Engineer: The target is an AlpA family phage regulatory protein from Comamonadaceae, and the binder is an antibody Fv with a heavy chain (HC) and a light chain (LC).
Target sequence: MAIVIVKKTAAPTQAVTPSQSKRTTGHAKPLPIDTSALLKPGRLKPGHLMTLFGISHSTLYARRATGLIPPPDLKEYGRPLWFTSTIAPFFGVKE
Starting HC and LC: VH: QVQLQESGPGLVAPSQSLSITCTVSGFSLSISAINWVRQPPGKGLEWLGMIYINGKTDYNSALKSRLSISKDNSKSQVFLKMNSLHTDDTARYYCARMIMRNLDYWGQGTTLTVSS VL: DIVLTQSPASLSASVGETVTITCRASGNIGYNLAWYQQKQGKSPQLLVYSASILADGVPSRFSGSGSGTQYSLKINSLQPEDFGSYYCQHGSTSSATFGGGTKLEIK

Co-folded model of the target and the binder:
């Protein structure tokens, strides 16, 4: 057995979990993004982090609570946002 | 499938320079950073440095004056250069892909022997 | 600059035993700690990242734990394929460092 990471941060829910439903449960959905978006200034929503890290909403929340994912840089209308500069170092971008 | 393969000179004399090429496939250098790591015979892993998606670099501070990392995205190649070689630079040299600050895929490595 | 100190440097164990390998950081690195396995003559492979998250395909008999400055890799019920060397690794925003390694040998 080779220990292989077969999942990328850009493949959040594709193969293993989401049965896509138009009905939302009130959680943010994954939003399309890849690491090239981290090359310039911008703001990231929870759905972008879900896609980049390859995780569900509940996992995102849990990792935020433990500090595995950095705290949001700001909130707008109660919604957490991260600067691309905060997330970029996780994905091989140097500011 | 993701692959990385190192190629280098094998044997080099002291005081000369090393050039090792990492050729990648199954992913793009425009979206993934590459790290270089070496391992002397019978010893542990030593991080050498990395090249970021945007071409910027960071190096092991102890070796920084002798190291240079560059890449050519269109050729899917990353280059490690090291000057002023010593016999202590004898090691297996690896390139590895970085994701979330971790090295998820490694090449099989290429051996460099520095001998007079 | 963070220094990682692994212990023990070497360890002998039998198939079926449980072993624990430790990694101590010279400063607080939170959860930013990975573990790699290297079998004799092979390249390293990622086992654990973020201190406790198993990489895809890693058997559940492996577990990582710890935060701050103290970290452990536990291998339950050793299998023949688990013998080799283990390295902890910390990656900062501008550097990375490896622990000195732990060689796990069959008794």
Where does the binder sit, and how far can we trust the picture?

Analyst: Residues are numbered sequentially along each chain. HC Y52, I53, N54, K56 and D58 gather around the target's C-terminal tail, G92 to E95, with D58 forming a salt bridge to target K94. I53 also reaches target T35 and L39. In CDR-H3, M100 packs against target F53 and F91, while the backbones of M100 and R101 bond with that of target F90. LC Y31 rests on target T66 and L68, and LC T93 on target P89. So the surface is largely greasy and aromatic, with charged residues at its edge. Both the structures and the effects described here are computed by a structural model; they are likely, but no experiment has verified them.

Engineer: With the starting design as the template, what does HC T57E/R101K do?

Analyst: This candidate is predicted to be tolerated, with binding about unchanged. E57 still only grazes target K94, as T57 does. K101 packs on target P89 and F90 but loses the backbone bond to F90. The pose shifts, and LC I53 gains target R63. Keeping a positive charge at 101 may be why little changes. The template stays as it is.

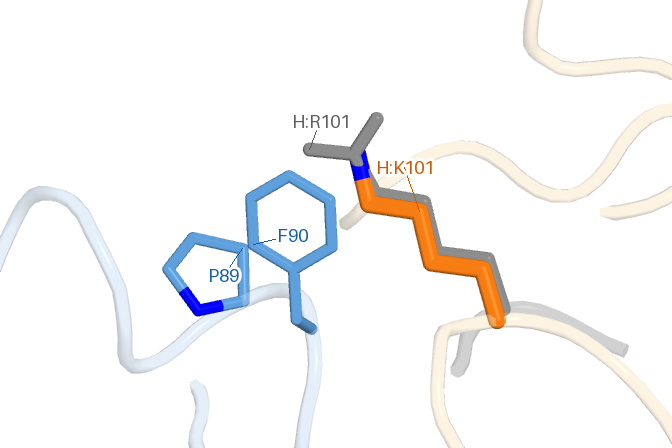
Close-up of HC R101K near target P89 and F90, with the old side chain gray, the new one orange and the target blue. These views use one predicted model apiece and draw its polar contacts as dashes; the discussion ignores those that don't recur across predictions.

Engineer: What about HC I31L with LC Y31F?

Analyst: Together they are predicted to boost binding. HC I31 offers only a backbone bond to target T35; L31 keeps it and adds packing on target D34 and S36. LC F31 gives up target T66 but stays on L68, and LC I53 gains R63. Losing the tyrosine's hydroxyl probably suits greasy L68, though the pair can't be split. Both mutations enter the template.

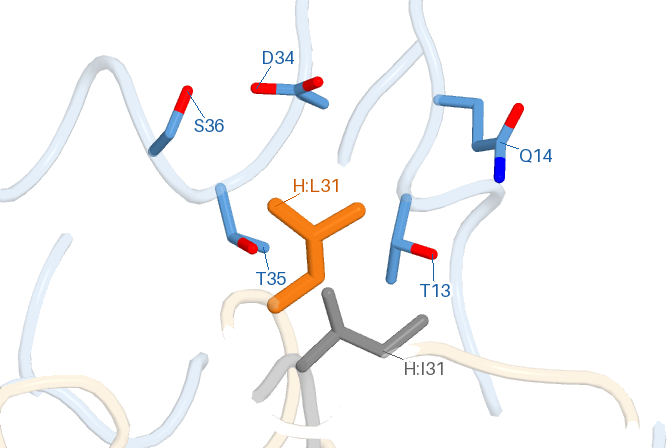
Close-up of HC I31L near target T13, Q14, D34, T35 and S36.

Engineer: Now HC M100A and LC D56F, on that template?

Analyst: The candidate is predicted to bind more weakly. HC M100 packs on target F53, F90 and F91; A100 keeps the backbone bond to F90 but touches only F91. LC D56 packs on target K8, and F56 finds no steady contact. HC N54 also leaves target L39, although R101 gains a backbone bond to F90. Alanine is probably too small to fill the aromatic pocket. The template is unchanged.

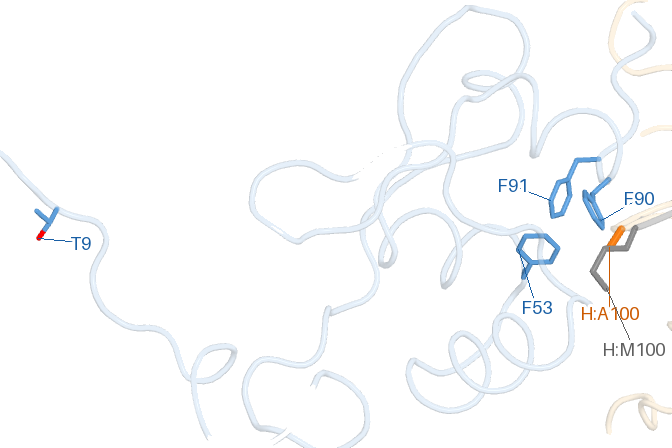
Close-up of HC M100A near target T9, F53, F90 and F91.

Engineer: And HC M100A with LC F31D?

Analyst: Predicted to be severely damaging. The model can't place either new residue with confidence, so the template's packing on target F53, F90 and F91, and on L68, has no dependable replacement. An acid facing greasy L68 is a likely problem, but the two mutations aren't separated. Neither is kept.

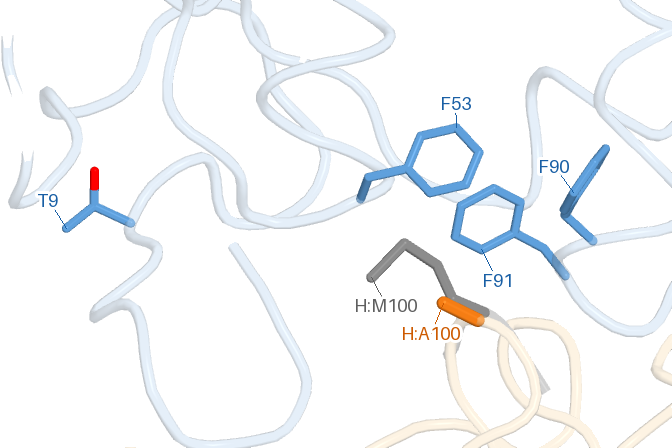
Close-up of HC M100A near target T9, F53, F90 and F91.

Engineer: How does HC L31P/D104N fare?

Analyst: It is predicted to diminish binding greatly. P31 holds the backbone bond to target T35 but loses L31's packing on D34 and S36. D104 only grazes target K7, T9 and A10, and N104 has no steady contact. A33 drops G92, while R101 gains contact with F90. Proline's rigidity may disturb the loop, though D104N could contribute. The template stands.

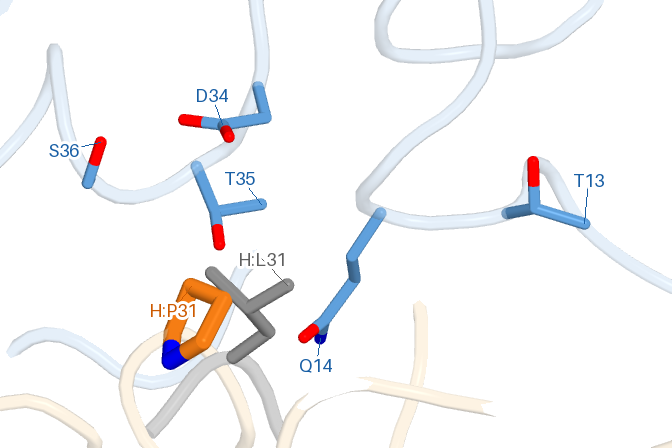
Close-up of HC L31P near target T13, Q14, D34, T35 and S36.

Engineer: What happens with HC Y105T and LC S94N?

Analyst: Binding is predicted to hold about level. HC Y105 packs on target K7, and its side chain bonds to K7's backbone; T105 does neither. LC S94 merely grazes target K94, and N94 loses even that. HC A33, I53 and N54 each shed a contact too, while R101 gains a backbone bond to F90. The contacts don't explain why these losses cost so little. The template isn't replaced.

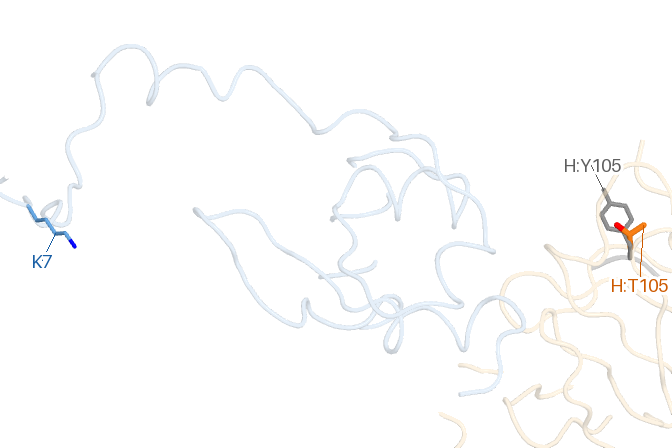
Close-up of HC Y105T near target K7.

Engineer: Does HC L31I with LC Y49R change the prediction?

Analyst: Yes, for the worse: it is predicted to bind far more weakly. HC I31 only brushes target I3 and T35, giving up the packing on D34 and S36 and the backbone bond to T35. LC Y49, a framework residue, packs on target T9, whereas R49 has no steady contact. Isoleucine is as greasy as leucine, so side-chain shape may matter at HC 31, but Y49R clouds the comparison. The template keeps L31 and Y49.

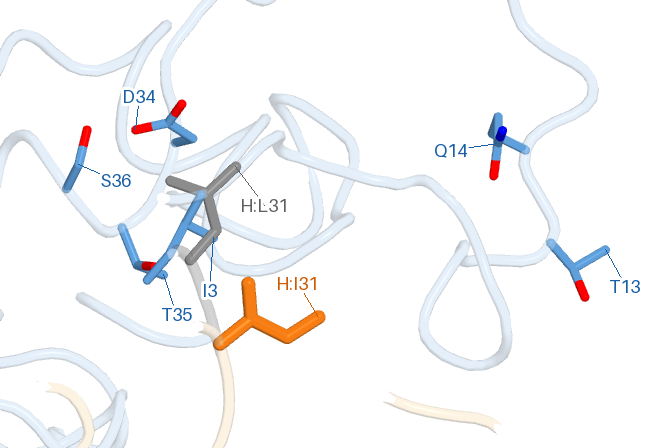
Close-up of HC L31I near target I3, T13, Q14, D34, T35 and S36.

Engineer: And HC L31I paired with LC S94V?

Analyst: This too is predicted to diminish binding, though less severely. HC I31 now keeps target D34 and the backbone bond to T35 but misses S36. LC V94 loses the faint touch on K94. A33 and I53 both leave G92, while T57 and R101 pick up hydrogen bonds. Those new bonds apparently don't make up for the lost packing. The template remains.

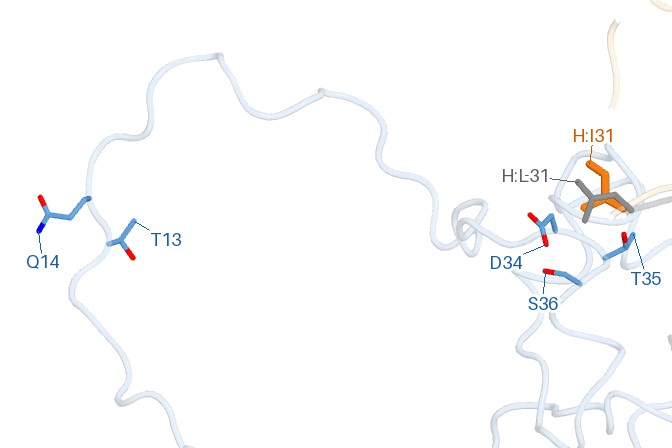
Close-up of HC L31I near target T13, Q14, D34, T35 and S36.

Engineer: What does HC K56R/M100A do?

Analyst: The model rates it strongly damaging to binding. K56 packs on target K94 and M100 on F53, F90 and F91; neither R56 nor A100 is placed with confidence. Arginine leaves a positive charge facing K94, so it probably offers no relief there. The damage can't be assigned to either mutation, and neither is carried on.

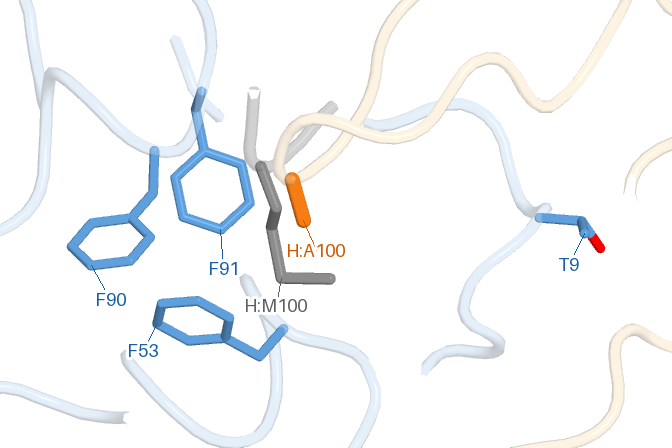
Close-up of HC M100A near target T9, F53, F90 and F91.

Engineer: HC N54L with LC D56S?

Analyst: Binding is predicted to fall sharply. HC N54 packs on target L39 while its side chain bonds to K94's backbone; L54 keeps only the packing. LC S56 loses target K8. The shifted pose also costs HC L31 its contacts with D34 and T35, and Y52 its contact with V93. Leucine can't make a side-chain hydrogen bond, which may be part of the cost. The template is kept.

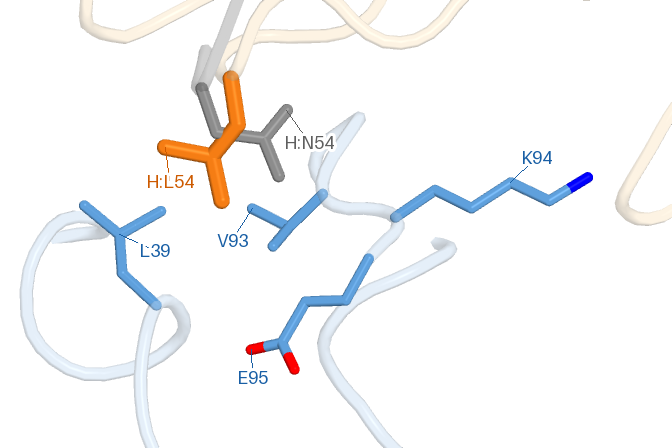
Close-up of HC N54L near target L39, V93, K94 and E95.

Engineer: Then HC Y52Q/N54E?

Analyst: It is predicted to be heavily damaging. Y52 covers target G92, V93 and K94, and N54 touches L39 and K94's backbone. Neither Q52 nor E54 has a trustworthy position. Losing the aromatic ring at 52 probably hurts, but the effect belongs to the pair. The template doesn't change.

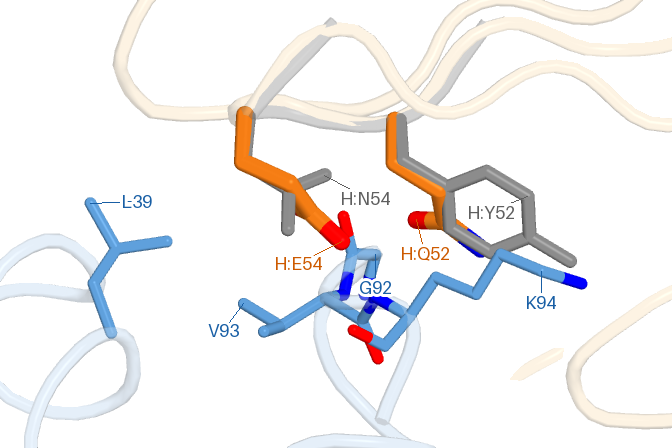
Close-up of HC Y52Q and N54E, laid onto the earlier design's pose, near target L39, G92, V93 and K94.

Engineer: What about LC F31N on its own?

Analyst: Alone, it is predicted to bind more weakly. F31 packs on target L68; N31 scarcely reaches it, and the pose shifts. A polar side chain is likely a poor match for greasy L68. Here the effect belongs to one mutation. F31 stays in the template.

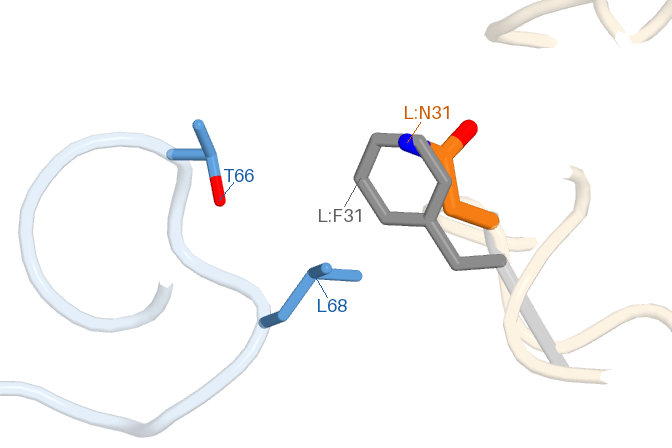
Close-up of LC F31N near target T66 and L68.

Engineer: And HC M98F, also alone?

Analyst: That single mutation is predicted to be advantageous. M98 only skims target G92, whereas F98 packs on both F91 and G92. R101 also gains packing and a backbone bond at F90. An aromatic ring probably suits the neighboring phenylalanine. F98 joins the template.

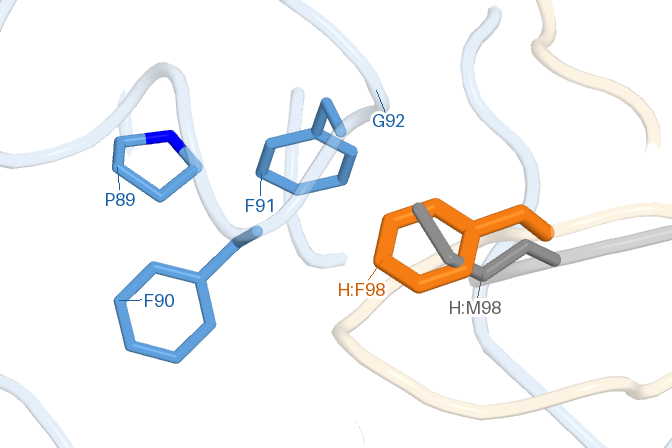
Close-up of HC M98F near target P89, F90, F91 and G92.

Engineer: With F98 in place, how does HC L31F/Y52H do?

Analyst: It is predicted to bind much more weakly. F31 preserves every contact of L31: D34, S36 and the backbone bond to T35. H52 keeps target K94 but loses G92 and V93, and N54 leaves L39. The smaller, more polar histidine probably covers the tail less well, though F31 isn't cleared. Both are dropped.

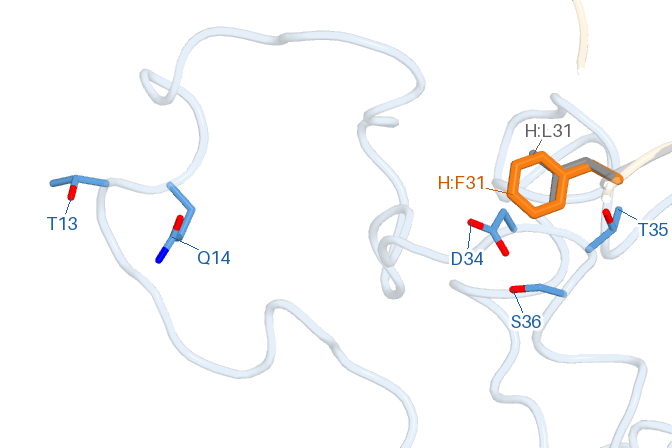
Close-up of HC L31F near target T13, Q14, D34, T35 and S36.

Engineer: HC L31N/M100L?

Analyst: Predicted to diminish binding. N31 keeps target D34 and the backbone bond to T35, loses packing on S36, and adds side-chain hydrogen bonds to T35 and to S36's backbone. L100 matches M100's listed contacts with F53, F90 and F91. The contacts therefore don't account for the loss. The template holds.

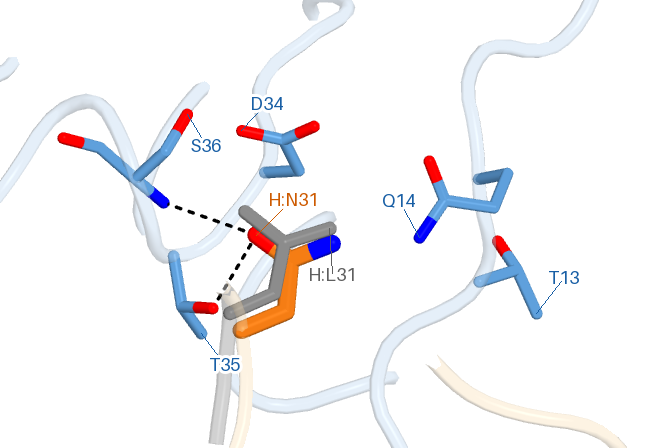
Close-up of HC L31N near target T13, Q14, D34, T35 and S36.

Engineer: What does HC I99Q do by itself?

Analyst: It is predicted to be tolerated, with no clear change. I99 and Q99 both pack on target F91, though the pose shifts. Position 99 seems able to accept a polar side chain. With no gain, the template retains I99.

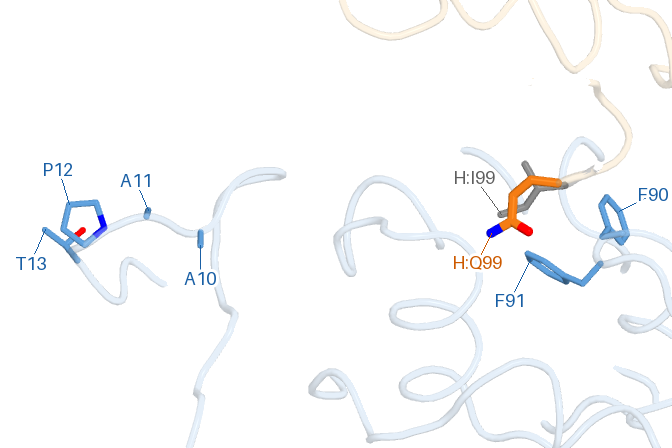
Close-up of HC I99Q near target A10, A11, P12, T13, F90 and F91.

Engineer: And HC K56E/I99H?

Analyst: The pair is predicted to bind more tightly. E56 packs on target K94 as K56 does, and H99 stays on F91 as I99 does. The pose shifts, and D58 loses its packing on K94. Swapping a positive charge for a negative one beside K94 is a plausible reason, but H99's share is unknown. Both become part of the template.

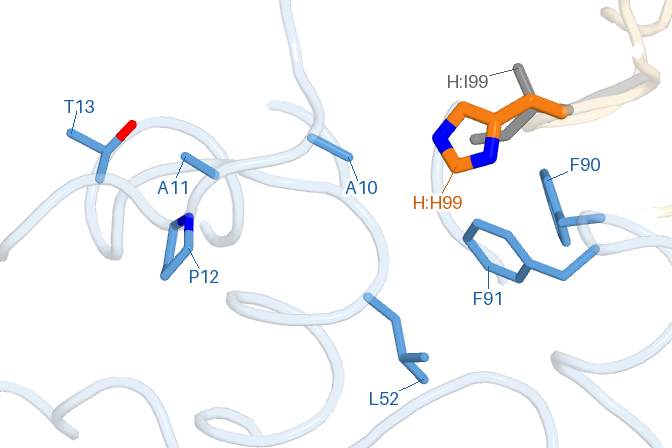
Close-up of HC I99H near target A10, A11, P12, T13, L52, F90 and F91.

Engineer: Which design comes out best overall?

Analyst: The template with HC I31L, K56E, M98F and I99H plus LC Y31F. It is predicted to bind far more tightly than the starting design.
Best design, HC and LC: VH: QVQLQESGPGLVAPSQSLSITCTVSGFSLSLSAINWVRQPPGKGLEWLGMIYINGETDYNSALKSRLSISKDNSKSQVFLKMNSLHTDDTARYYCARFHMRNLDYWGQGTTLTVSS VL: DIVLTQSPASLSASVGETVTITCRASGNIGFNLAWYQQKQGKSPQLLVYSASILADGVPSRFSGSGSGTQYSLKINSLQPEDFGSYYCQHGSTSSATFGGGTKLEIK

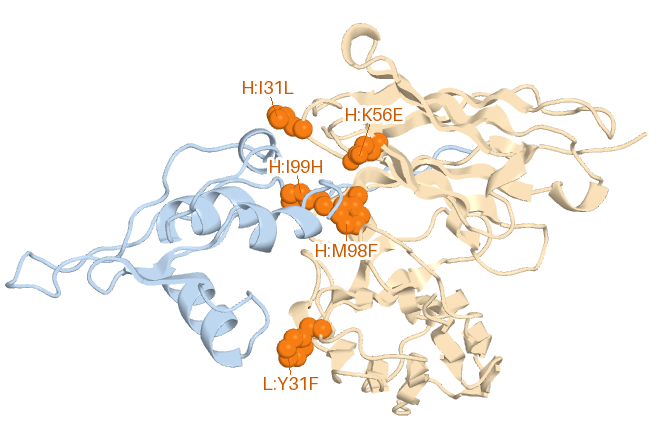
The whole final complex, with the target pale blue, the binder pale orange and the side chains that differ from the start as orange spheres.

Engineer: So what does this target want from a binder?

Analyst: The predictions favor an aromatic, greasy CDR-H3 against target F53, F90 and F91. F98 has the clearest support, since it was tested alone. M100 is worth keeping: alanine appears only in losing candidates, and leucine in another, but always with partners. Position 99 is more flexible, accepting glutamine alone and histidine in a winning pair.

Around the C-terminal tail, they favor keeping Y52 and N54, whose replacements all sit in strongly losing pairs. Near target K94, an acid at HC 56 looks better than a base, again from paired evidence, and D58 supplies a salt bridge. R101 forms another with target E95 in the final model.

At HC 31, leucine is the best choice seen; isoleucine, proline, phenylalanine and asparagine all appear in weaker candidates, none tested alone against it. LC 31 should be phenylalanine, not a polar or acidic residue: asparagine loses on its own. LC D56 is a sensible match for target K8, though its replacements were never isolated.

Above all, avoid shrinking or polarizing the side chains that cover the greasy surface, and don't count on extra hydrogen bonds to make up for lost packing.